# Fitting an antibody to a Cytophagales HMA domain

How can one binder suit both a run of acidic side chains and a set of strands where greasy and positively charged residues lie together? That is the problem posed by this HMA domain-containing protein from Cytophagales. Carboxylates need water or polar partners, while nonpolar surfaces favor being covered.

Target sequence: MSIILFVTNIQHSDLEMLGAVLGDIPGVVKWTIDLEDCDHVLRIVGNGVCSDMLQGKLNEAGFTCRRMLDS

Starting antibody Fv: VH: EVQLQQSGAELVKPGASVKLSCKASGYTSKYGYFHWVKQRPGRGLEWIGRINTRSDDTKYNLKFKSKATLTVDKPSSTAYMQLSSLTSEDSAVYYCARDDYTDESYSLYWGQGTTLTVSS VL: QAVVTQESALTTSPGETVTLTCRSSTGIDPYLSEPNWVQEKPRHLFTGLIGGFGSRVPGVPARFSGSLIGNKAALTITGAQTEDEAIYFCALYDNSRYVFGGGTKLTVL

Modelled complex:
């Protein structure tokens, strides 16, 4: 399994729609969001999921997100 | 494995300040929180506050907001808690705990505790 | 703010299944709540058991499992053993802070 982190604009009011979007993506096992972090970090636990495809699906649903780079 | 090593026991006088430390090692990432917890006999566990290891953002239990100051030294992965204006009510065991958002288990890892005794 | 309630004490026997519960007065938000279960043994030995999403911490025996049942977090020990006698705390993330329950003293006789 892999962990994918996104920096997002997701708010508390978005969580039901976010859950619906992620629930339709094969290979997404779990997700959480840290709304207290200044970048509203979305954490996805996936099996065989592509981060570019995840980002594309989230962007299509109206969420601004980009991969968190580990420098 | 994430391991937390806390500083040694402290014996201090009322009115003084003390700075406790908590060094993380192992699979620690840049992203996560250090939490601090107070334990007194018969009082259970009291959450003091937390600090974001990436942004330095802090949150405090209102009970401790004027008592505790949390900082982190990112290069050493060491969290600090300064306790000011010490009284006998501050005598307790203090724990740090660390979560890690990049860990699949996403659990709290605990330090061994630091005993603080405030005595005249 | 939230009050986290746990059973004060439970008694079980070796081989039995026991469930410890943890309830928040304000409810548990499954998208934001990251319930953790922590075991305290004598001399302040704190060991994490269950992390976010109910995952076991590495090295924790498989008999320990975490779940959400309705509006409660639960720790289940399937086939309790005598060494499981300890105090068990739950920690719930509520409104930007962890809130600890009062702890459940588990006796295994």
């Amino acid at each position: 399994m892999s962990i994918i982190l996104f920096v997002t604009n997701i708010q508390h009011s978005d969580l039901e729609m976010l859950g619906a979007v992620l629930g339709d993506i094969p290979g997404v096992v779990k997700w959480t969001i840290d709304l207290e972090d200044c970048d509203h970090v979305l954490r996805i636990v996936g099996n065989g999921v592509c981060s570019d495809m995840l980002q594309g699906k989230l962007n299509e649903a109206g969420f601004t997100c980009r991969r968190m780079l580990d420098s | 494995e994430v391991q937390l090593q806390q500083s040694g026991a402290e014996l201090v006088k009322p009115g003084a300040s003390v700075k406790l430390s908590c060094k993380a090692s192992g699979y620690t990432s840049k992203y996560g929180y250090f939490h601090w917890v107070k334990q007194r006999p018969g009082r259970g566990l009291e959450w003091i506050g937390r600090i974001n290891t990436r942004s330095d953002d802090t949150k405090y239990n209102l009970k401790f907001k004027s008592k505790a100051t949390l900082t982190v030294d990112k290069p050493s992965s060491t969290a600090y808690m300064q306790l000011s204006s010490l009284t006998s009510e501050d005598s307790a065991v203090y724990y740090c705990a660390r979560d890690d958002y990049t860990d699949e288990s996403y659990s709290l890892y605990w330090g061994q505790g630091t005993t603080l005794t405030v005595s005249s | 703010q939230a009050v986290v309630t746990q059973e004060s004490a439970l008694t079980t026997s070796p081989g039995e299944t026991v469930t410890l519960t943890c309830r928040s007065s304000t409810g548990i938000d499954p998208y934001l709540s990251e319930p953790n279960w922590v075991q305290e043994k004598p001399r302040h030995l704190f060991t994490g058991l269950i992390g976010g999403f109910g995952s076991r911490v590495p090295g924790v025996p498989a008999r320990f499992s975490g779940s959400l049942i309705g509006n409660k977090a639960a720790l289940t020990i399937t086939g309790a053993q005598t060494e499981d006698e300890a105090i068990y705390f739950c920690a719930l993330y509520d409104n930007s802070r962890y809130v600890f329950g009062g702890g459940t003293k588990l006796t295994v006789l």

All structures and changes in binding here are computed, and none has been checked by measurement. H: and L: mark the antibody's heavy and light chains, each numbered sequentially, and unprefixed residues belong to the target. Each step modifies the reference, the best design so far, and its replacements are kept only if it becomes the new reference.

## The strands around Trp31 and Arg43

Step 1. What happens when L:Tyr31 and L:Leu32 both go to Ala?

Result: The variant is predicted to bind more weakly, and it cannot be placed reliably. In the reference, L:Tyr31 rests on Trp31 and L:Leu32 covers Leu15 and Leu35. Methyl groups probably leave this nonpolar patch too bare.

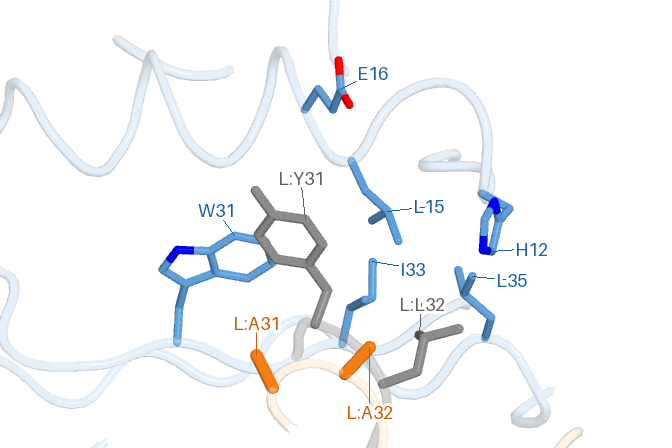
L:Tyr31 to Ala and L:Leu32 to Ala, overlaid on the earlier pose near Leu15, Trp31 and Leu35, with old side chains gray, new ones orange and target residues blue. The close-ups each come from a single predicted structure, whose polar contacts are dashed; the text follows the consensus of the predictions, so the two can differ.

Step 2. What does L:Phe53 to Ile do in CDR-L2?

Result: Predicted binding stays about level. Phe lies against Lys30, Trp31 and Thr32 and makes a backbone hydrogen bond to Lys30, whereas Ile keeps only the packing on Lys30. The ring's wider reach seems to add little at this stage.

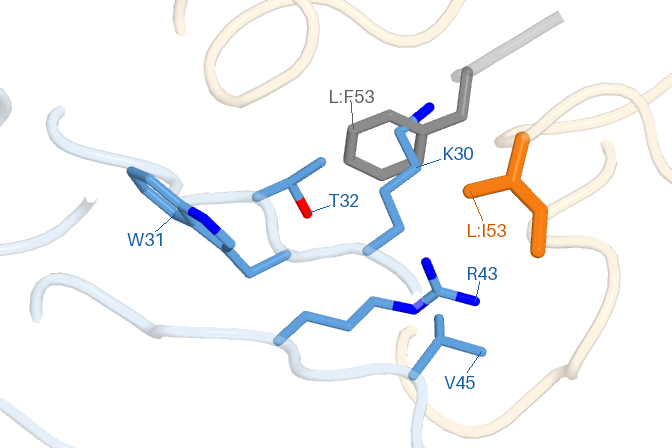
L:Phe53 to Ile beside Lys30, Trp31 and Thr32.

Step 3. How does the heavy chain take H:Ser55 to Asp with H:Tyr101 to Asn?

Result: The pair is predicted to bind more weakly, with no dependable pose. H:Ser55 grazes Cys38, so Asp would bring negative charge toward the acidic loop. H:Tyr101 makes a backbone hydrogen bond to Arg43, and its ring may help position CDR-H3. Either replacement could be responsible.

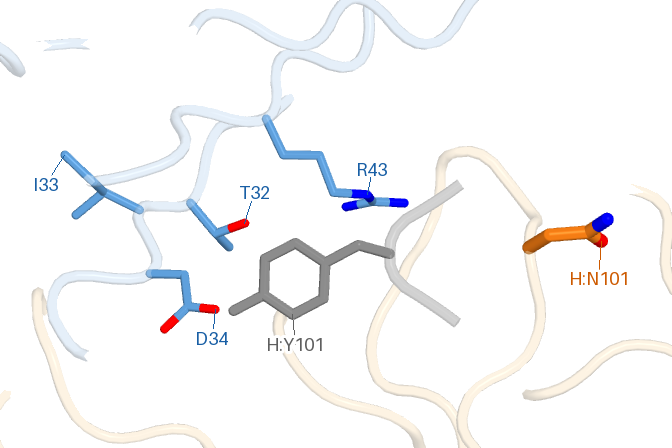
H:Tyr101 to Asn, overlaid on the earlier pose near Asp34 and Arg43.

Step 4. What about L:Leu32 to Val alone?

Result: No real change in binding is predicted. The shorter Val only brushes Leu15 and Ile33, where Leu packs against Leu15 and Leu35. At Glu36, packing by L:Tyr93 appears and a salt bridge from H:Lys59 disappears. A smaller hydrophobic residue seems adequate.

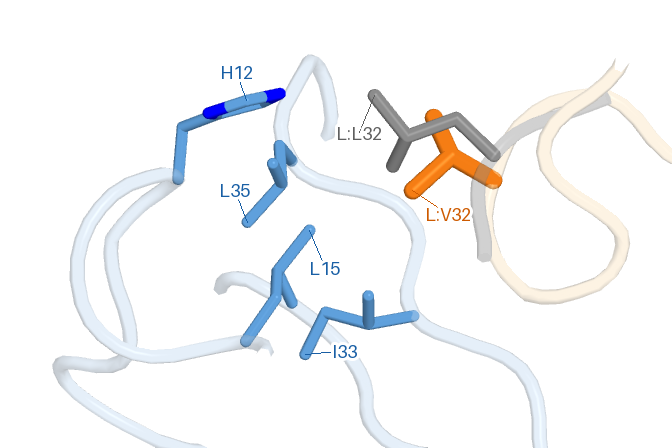
L:Leu32 to Val near Leu15, Ile33 and Leu35.

Step 5. What follows from a charged replacement, L:Phe53 to Arg?

Result: The variant is expected to bind about as tightly as the reference. Arg merely skims Lys30, Trp31 and Thr32, which Phe covers. As with Ile, the lost contacts carry no clear cost.

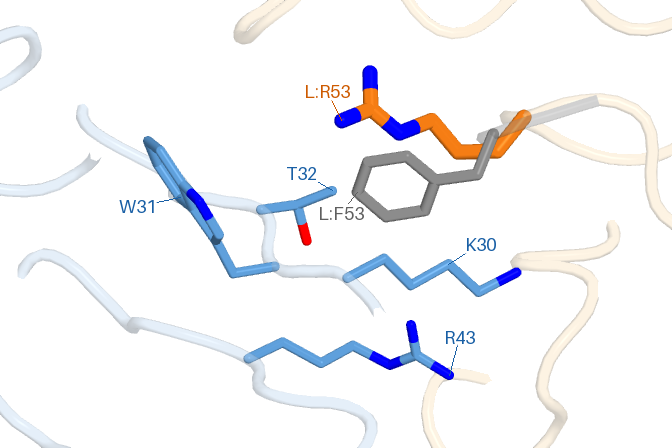
L:Phe53 to Arg near Lys30, Trp31 and Thr32.

## The Ile3 strand and the acidic loop

Step 6. What comes of H:Asp103 to Glu with L:Ser55 to Trp?

Result: This design is predicted to bind more tightly and becomes the reference. In CDR-H3, residue 103 trades a backbone hydrogen bond to Arg43 for main-chain pairing with Ile3. L:Trp55 covers Met1, Ile3 and Val45, where Ser has no lasting contact. Burying that greasy patch plausibly helps, though the two replacements are not tested apart. The H:Lys59 bridge to Glu36 and the L:Leu32 contact with Leu15 are lost.

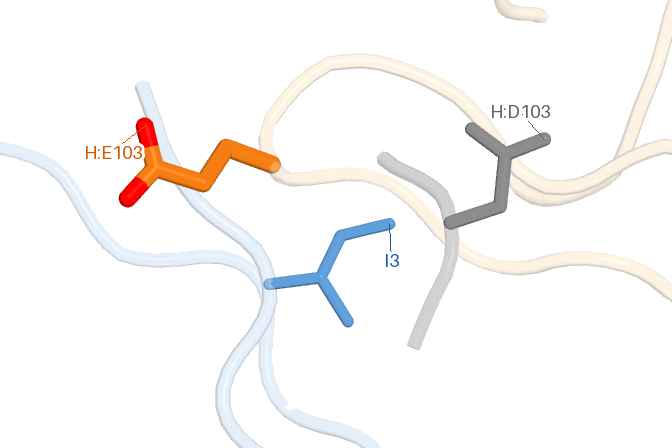
H:Asp103 to Glu beside Ile3, with the old binder overlaid on the new pose.

Step 7. How does H:Arg54 to Tyr fare with L:Trp55 to Asp?

Result: It is predicted to bind far more weakly, and no trustworthy pose emerges. Tyr cannot reproduce the arginine's salt bridges to Asp37 and Asp39, and Asp offers a carboxylate to the nonpolar patch that Trp covers. Both are plausible costs.

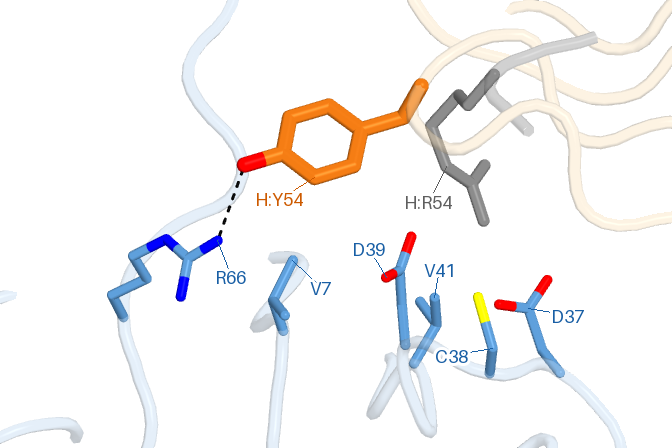
H:Arg54 to Tyr near Asp37, Cys38 and Asp39.

## CDR-H1 and the target's tail

Step 8. What is the effect of H:Ser29 to Lys, H:Lys30 to Ser and L:Tyr93 to Arg?

Result: Together they are predicted to bind more tightly, and all three enter the reference. Position 29 only grazes Asp70 before and after, position 30 loses its hold on Asp70, and L:Arg93 gives up the tyrosine's hydrogen bond and packing with Asp34. The gain may lie elsewhere, in new hydrogen bonds from H:Tyr31 to Asp37, H:Arg50 to the Glu36 backbone, and the H:Tyr101 backbone to Arg43.

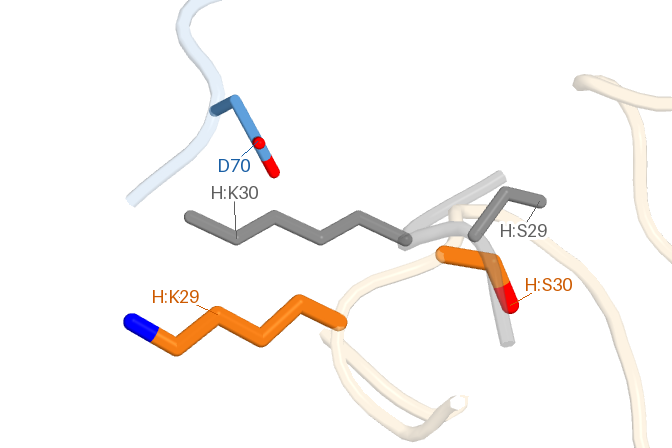
H:Ser29 to Lys and H:Lys30 to Ser near Asp70, with the old binder overlaid on the new pose.

Step 9. What does the neighboring H:Thr28 to Ile do?

Result: The new design is predicted to bind more tightly, so it takes over as the reference. Neither Thr nor Ile steadily touches the target, which suggests an indirect effect on the loop. H:Lys29 now forms a salt bridge with Asp70, and H:Tyr31 switches its hydrogen bond from Asp37 to Asp34, while some packing on Met1 and Ile3 is lost.

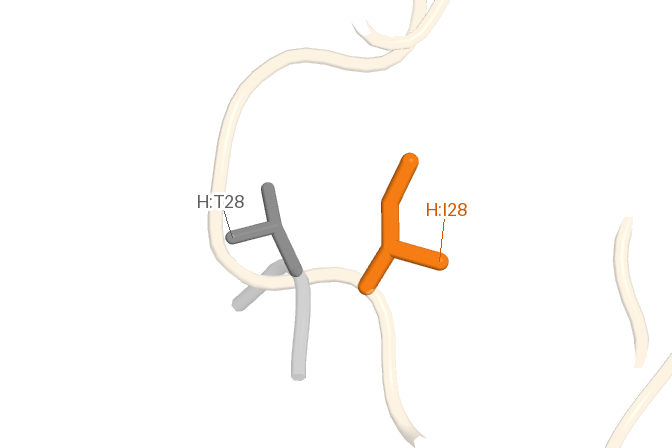
H:Thr28 to Ile, with no target residue close enough to draw.

## CDR-H2 and the acidic loop

Step 10. What happens with H:Asn52 to Tyr and H:Ser55 to Gly?

Result: The reference passes to this pair, which is predicted to bind more tightly. Asn hardly reaches Asp37, but Tyr lies against Cys38 and Asp39 and hydrogen-bonds to Asp39, a fitting use of a ring tipped with a hydroxyl. Gly drops the serine's faint contact with Cys38. The pose shifts, bringing H:Asp57 against Asp37 and the Cys38 backbone and breaking the H:Arg54 bridge to Asp37. Either replacement may contribute.

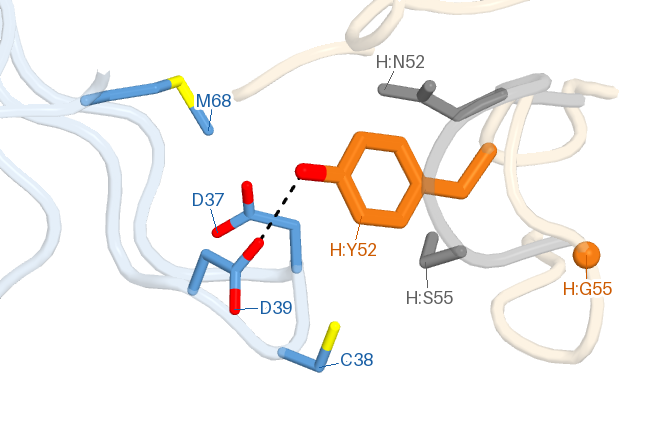
H:Asn52 to Tyr and H:Ser55 to Gly beside Asp37, Cys38 and Asp39.

Step 11. How does H:Arg50 to Met compare?

Result: Met is predicted to bind far more weakly. Arg hydrogen-bonds to the Glu36 backbone, while Met makes no steady contact. H:Tyr33 loses its bond to Asp37 and H:Asp57 lets go of the loop, despite a few new contacts elsewhere. The positive hydrogen-bond donor probably organizes this acidic corner.

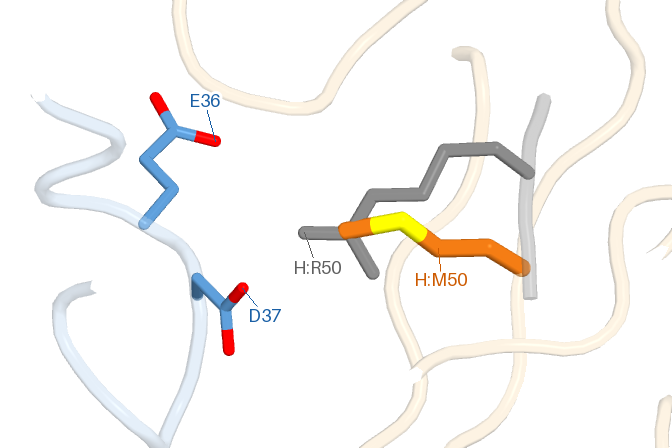
H:Arg50 to Met near Glu36 and Asp37.

## Across the strands and adjoining loops

Step 12. What if CDR-L1 takes L:Tyr31 to Phe, L:Ser33 to Asn and L:Glu34 to Thr?

Result: The trio is predicted to bind much more weakly, and its placement is uncertain. In the reference, L:Tyr31 covers Leu15 and Trp31 and pairs backbones with Ile33, L:Ser33 grazes Thr32, and L:Glu34 bridges to Lys30. Phe keeps the ring, so the lost charge pair is a likely cause, though it is not isolated.

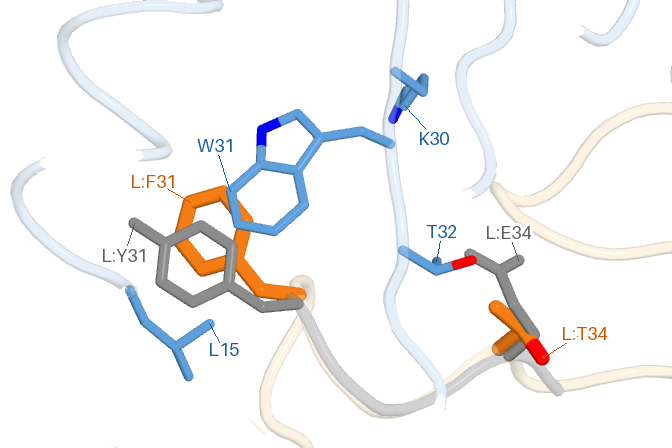
L:Tyr31 to Phe and L:Glu34 to Thr near Leu15, Lys30, Trp31 and Thr32.

Step 13. What do H:Ser105 to Gly and L:Val57 to Tyr do?

Result: They yield a design predicted to bind more weakly. Position 105 just brushes Ile3 either way, and position 57 has no stable contact. H:Tyr106 and L:Phe53 both stop packing on Arg43, perhaps because Gly loosens CDR-H3, although L:Trp55 regains Met1.

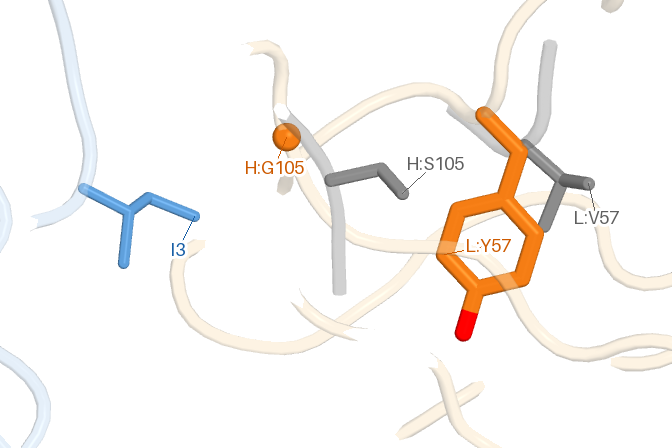
H:Ser105 to Gly and L:Val57 to Tyr, with Ile3 drawn.

Step 14. What comes of H:Arg50 to Pro, L:Tyr31 to Trp and L:Leu32 to Thr?

Result: This combination is predicted to bind far more weakly. Pro, like Met, loses the bond to the Glu36 backbone. L:Trp31 keeps the contacts with Trp31 and Ile33 but not Leu15, and L:Thr32 scarcely reaches Ile33, where Leu covers Ile33 and Leu35. Step 11 suggests that removing the arginine could suffice.

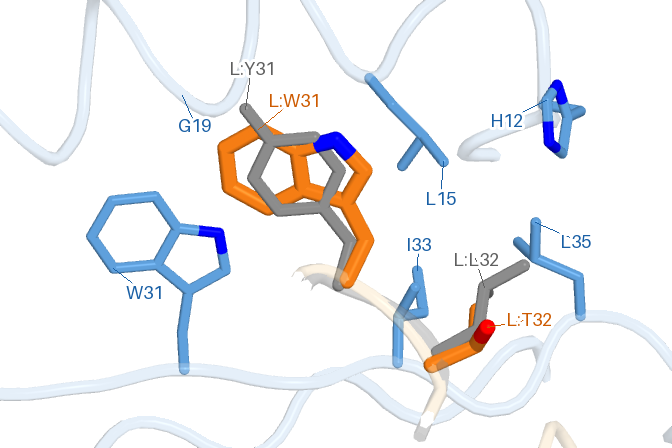
L:Tyr31 to Trp and L:Leu32 to Thr near Leu15, Trp31, Ile33 and Leu35.

Step 15. How does H:Tyr33 to Phe fare with L:Phe53 to Gly?

Result: With no credible pose, the variant is predicted to bind much more weakly. Phe lacks the hydroxyl that lets H:Tyr33 bond to Asp37. Gly removes a ring that now spans Ile3, Lys30, Trp31, Thr32, Arg43 and Val45. Position 53 earlier tolerates Ile and Arg, so it may simply need bulk, or the hydroxyl may be the main loss.

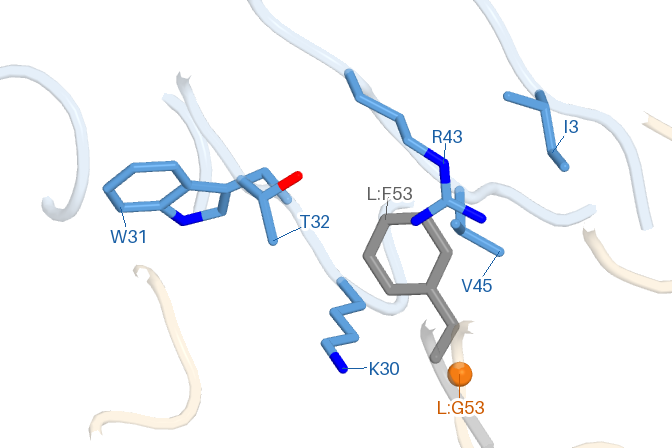
L:Phe53 to Gly near Ile3, Lys30, Trp31, Thr32, Arg43 and Val45.

Step 16. What about H:Asp57 to Tyr?

Result: This single replacement is predicted to bind far more weakly and leaves the pose unresolved. Asp sits against Asp37 and hydrogen-bonds to the Cys38 backbone. Despite the like charge, a short polar side chain seems to fit where a ring may crowd the loop.

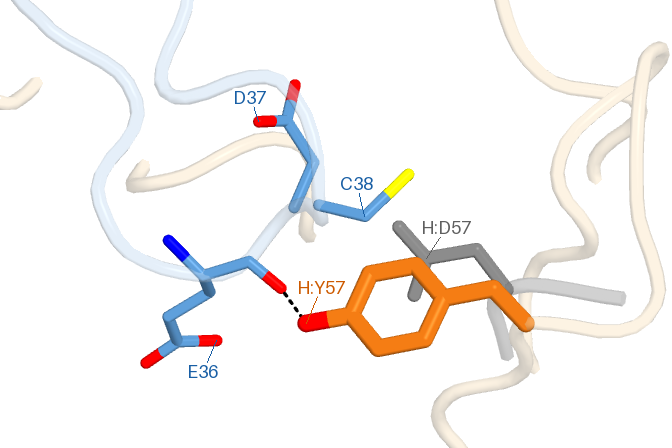
H:Asp57 to Tyr near Glu36, Asp37 and Cys38.

Step 17. What does H:Tyr101 to Arg do?

Result: Arg is predicted to bind far more weakly. Tyr nestles among Leu5, Val41, Arg43 and Met68 and hydrogen-bonds to Asp34 and Asp37. Arg forms salt bridges with Asp37 and Asp39 but leaves Leu5, Val41 and Arg43, and H:Tyr52 loses Asp39. The charge pairs apparently cannot repay the lost packing.

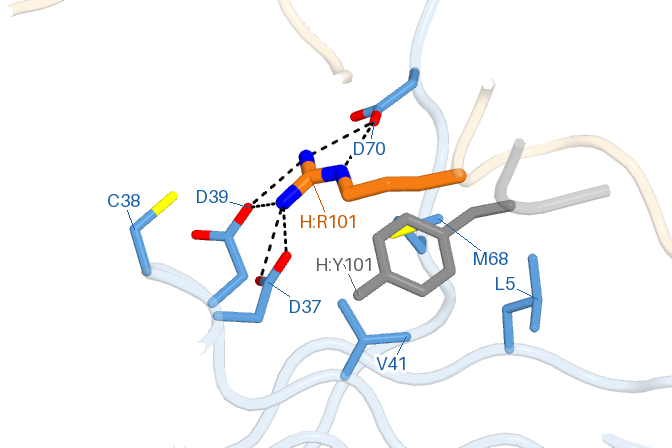
H:Tyr101 to Arg near Leu5, Asp37, Asp39, Val41 and Met68.

## The whole interface

The best design comes from step 10 and carries the replacements of steps 6, 8, 9 and 10. It is predicted to bind far more tightly than the starting antibody, with a confidently modelled interface.

Final sequence: VH: EVQLQQSGAELVKPGASVKLSCKASGYIKSYGYFHWVKQRPGRGLEWIGRIYTRGDDTKYNLKFKSKATLTVDKPSSTAYMQLSSLTSEDSAVYYCARDDYTEESYSLYWGQGTTLTVSS VL: QAVVTQESALTTSPGETVTLTCRSSTGIDPYLSEPNWVQEKPRHLFTGLIGGFGWRVPGVPARFSGSLIGNKAALTITGAQTEDEAIYFCALRDNSRYVFGGGTKLTVL

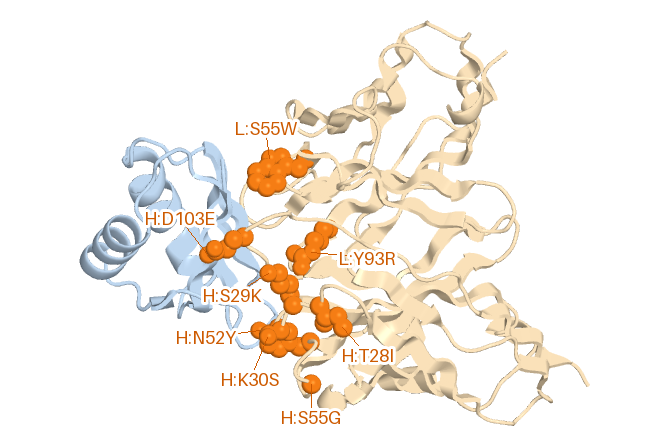
The final complex, with the target pale blue, the binder pale orange and side chains that differ from the start as orange spheres.

What does this target want? At the acidic loop, the predictions favor well-placed hydrogen bonds: H:Arg50 at the Glu36 backbone, compact H:Asp57 at Cys38, and tyrosines at H:33 and H:52 for Asp37 and Asp39. H:Tyr101 serves both kinds of surface, covering Leu5 and Val41 while bonding to nearby aspartates. Single replacements give the firmest support to H:50, H:57 and H:101.

Along the strands, the favored design uses L:Trp55 over Ile3 and Val45, L:Tyr31 over Leu15 and Trp31, a hydrophobic residue at L:32 and a sizeable one at L:53. Backbone pairing with Ile3 and Ile33 completes the fit, along with salt bridges such as H:Lys29 to Asp70, L:Glu34 to Lys30 and L:Arg93 to Asp34.

The predictions argue against removing the arginine at H:50, putting a bulky ring at H:57, stripping side chains from the nonpolar patches, or trading the ring at H:101 for positive charge merely because acids lie nearby.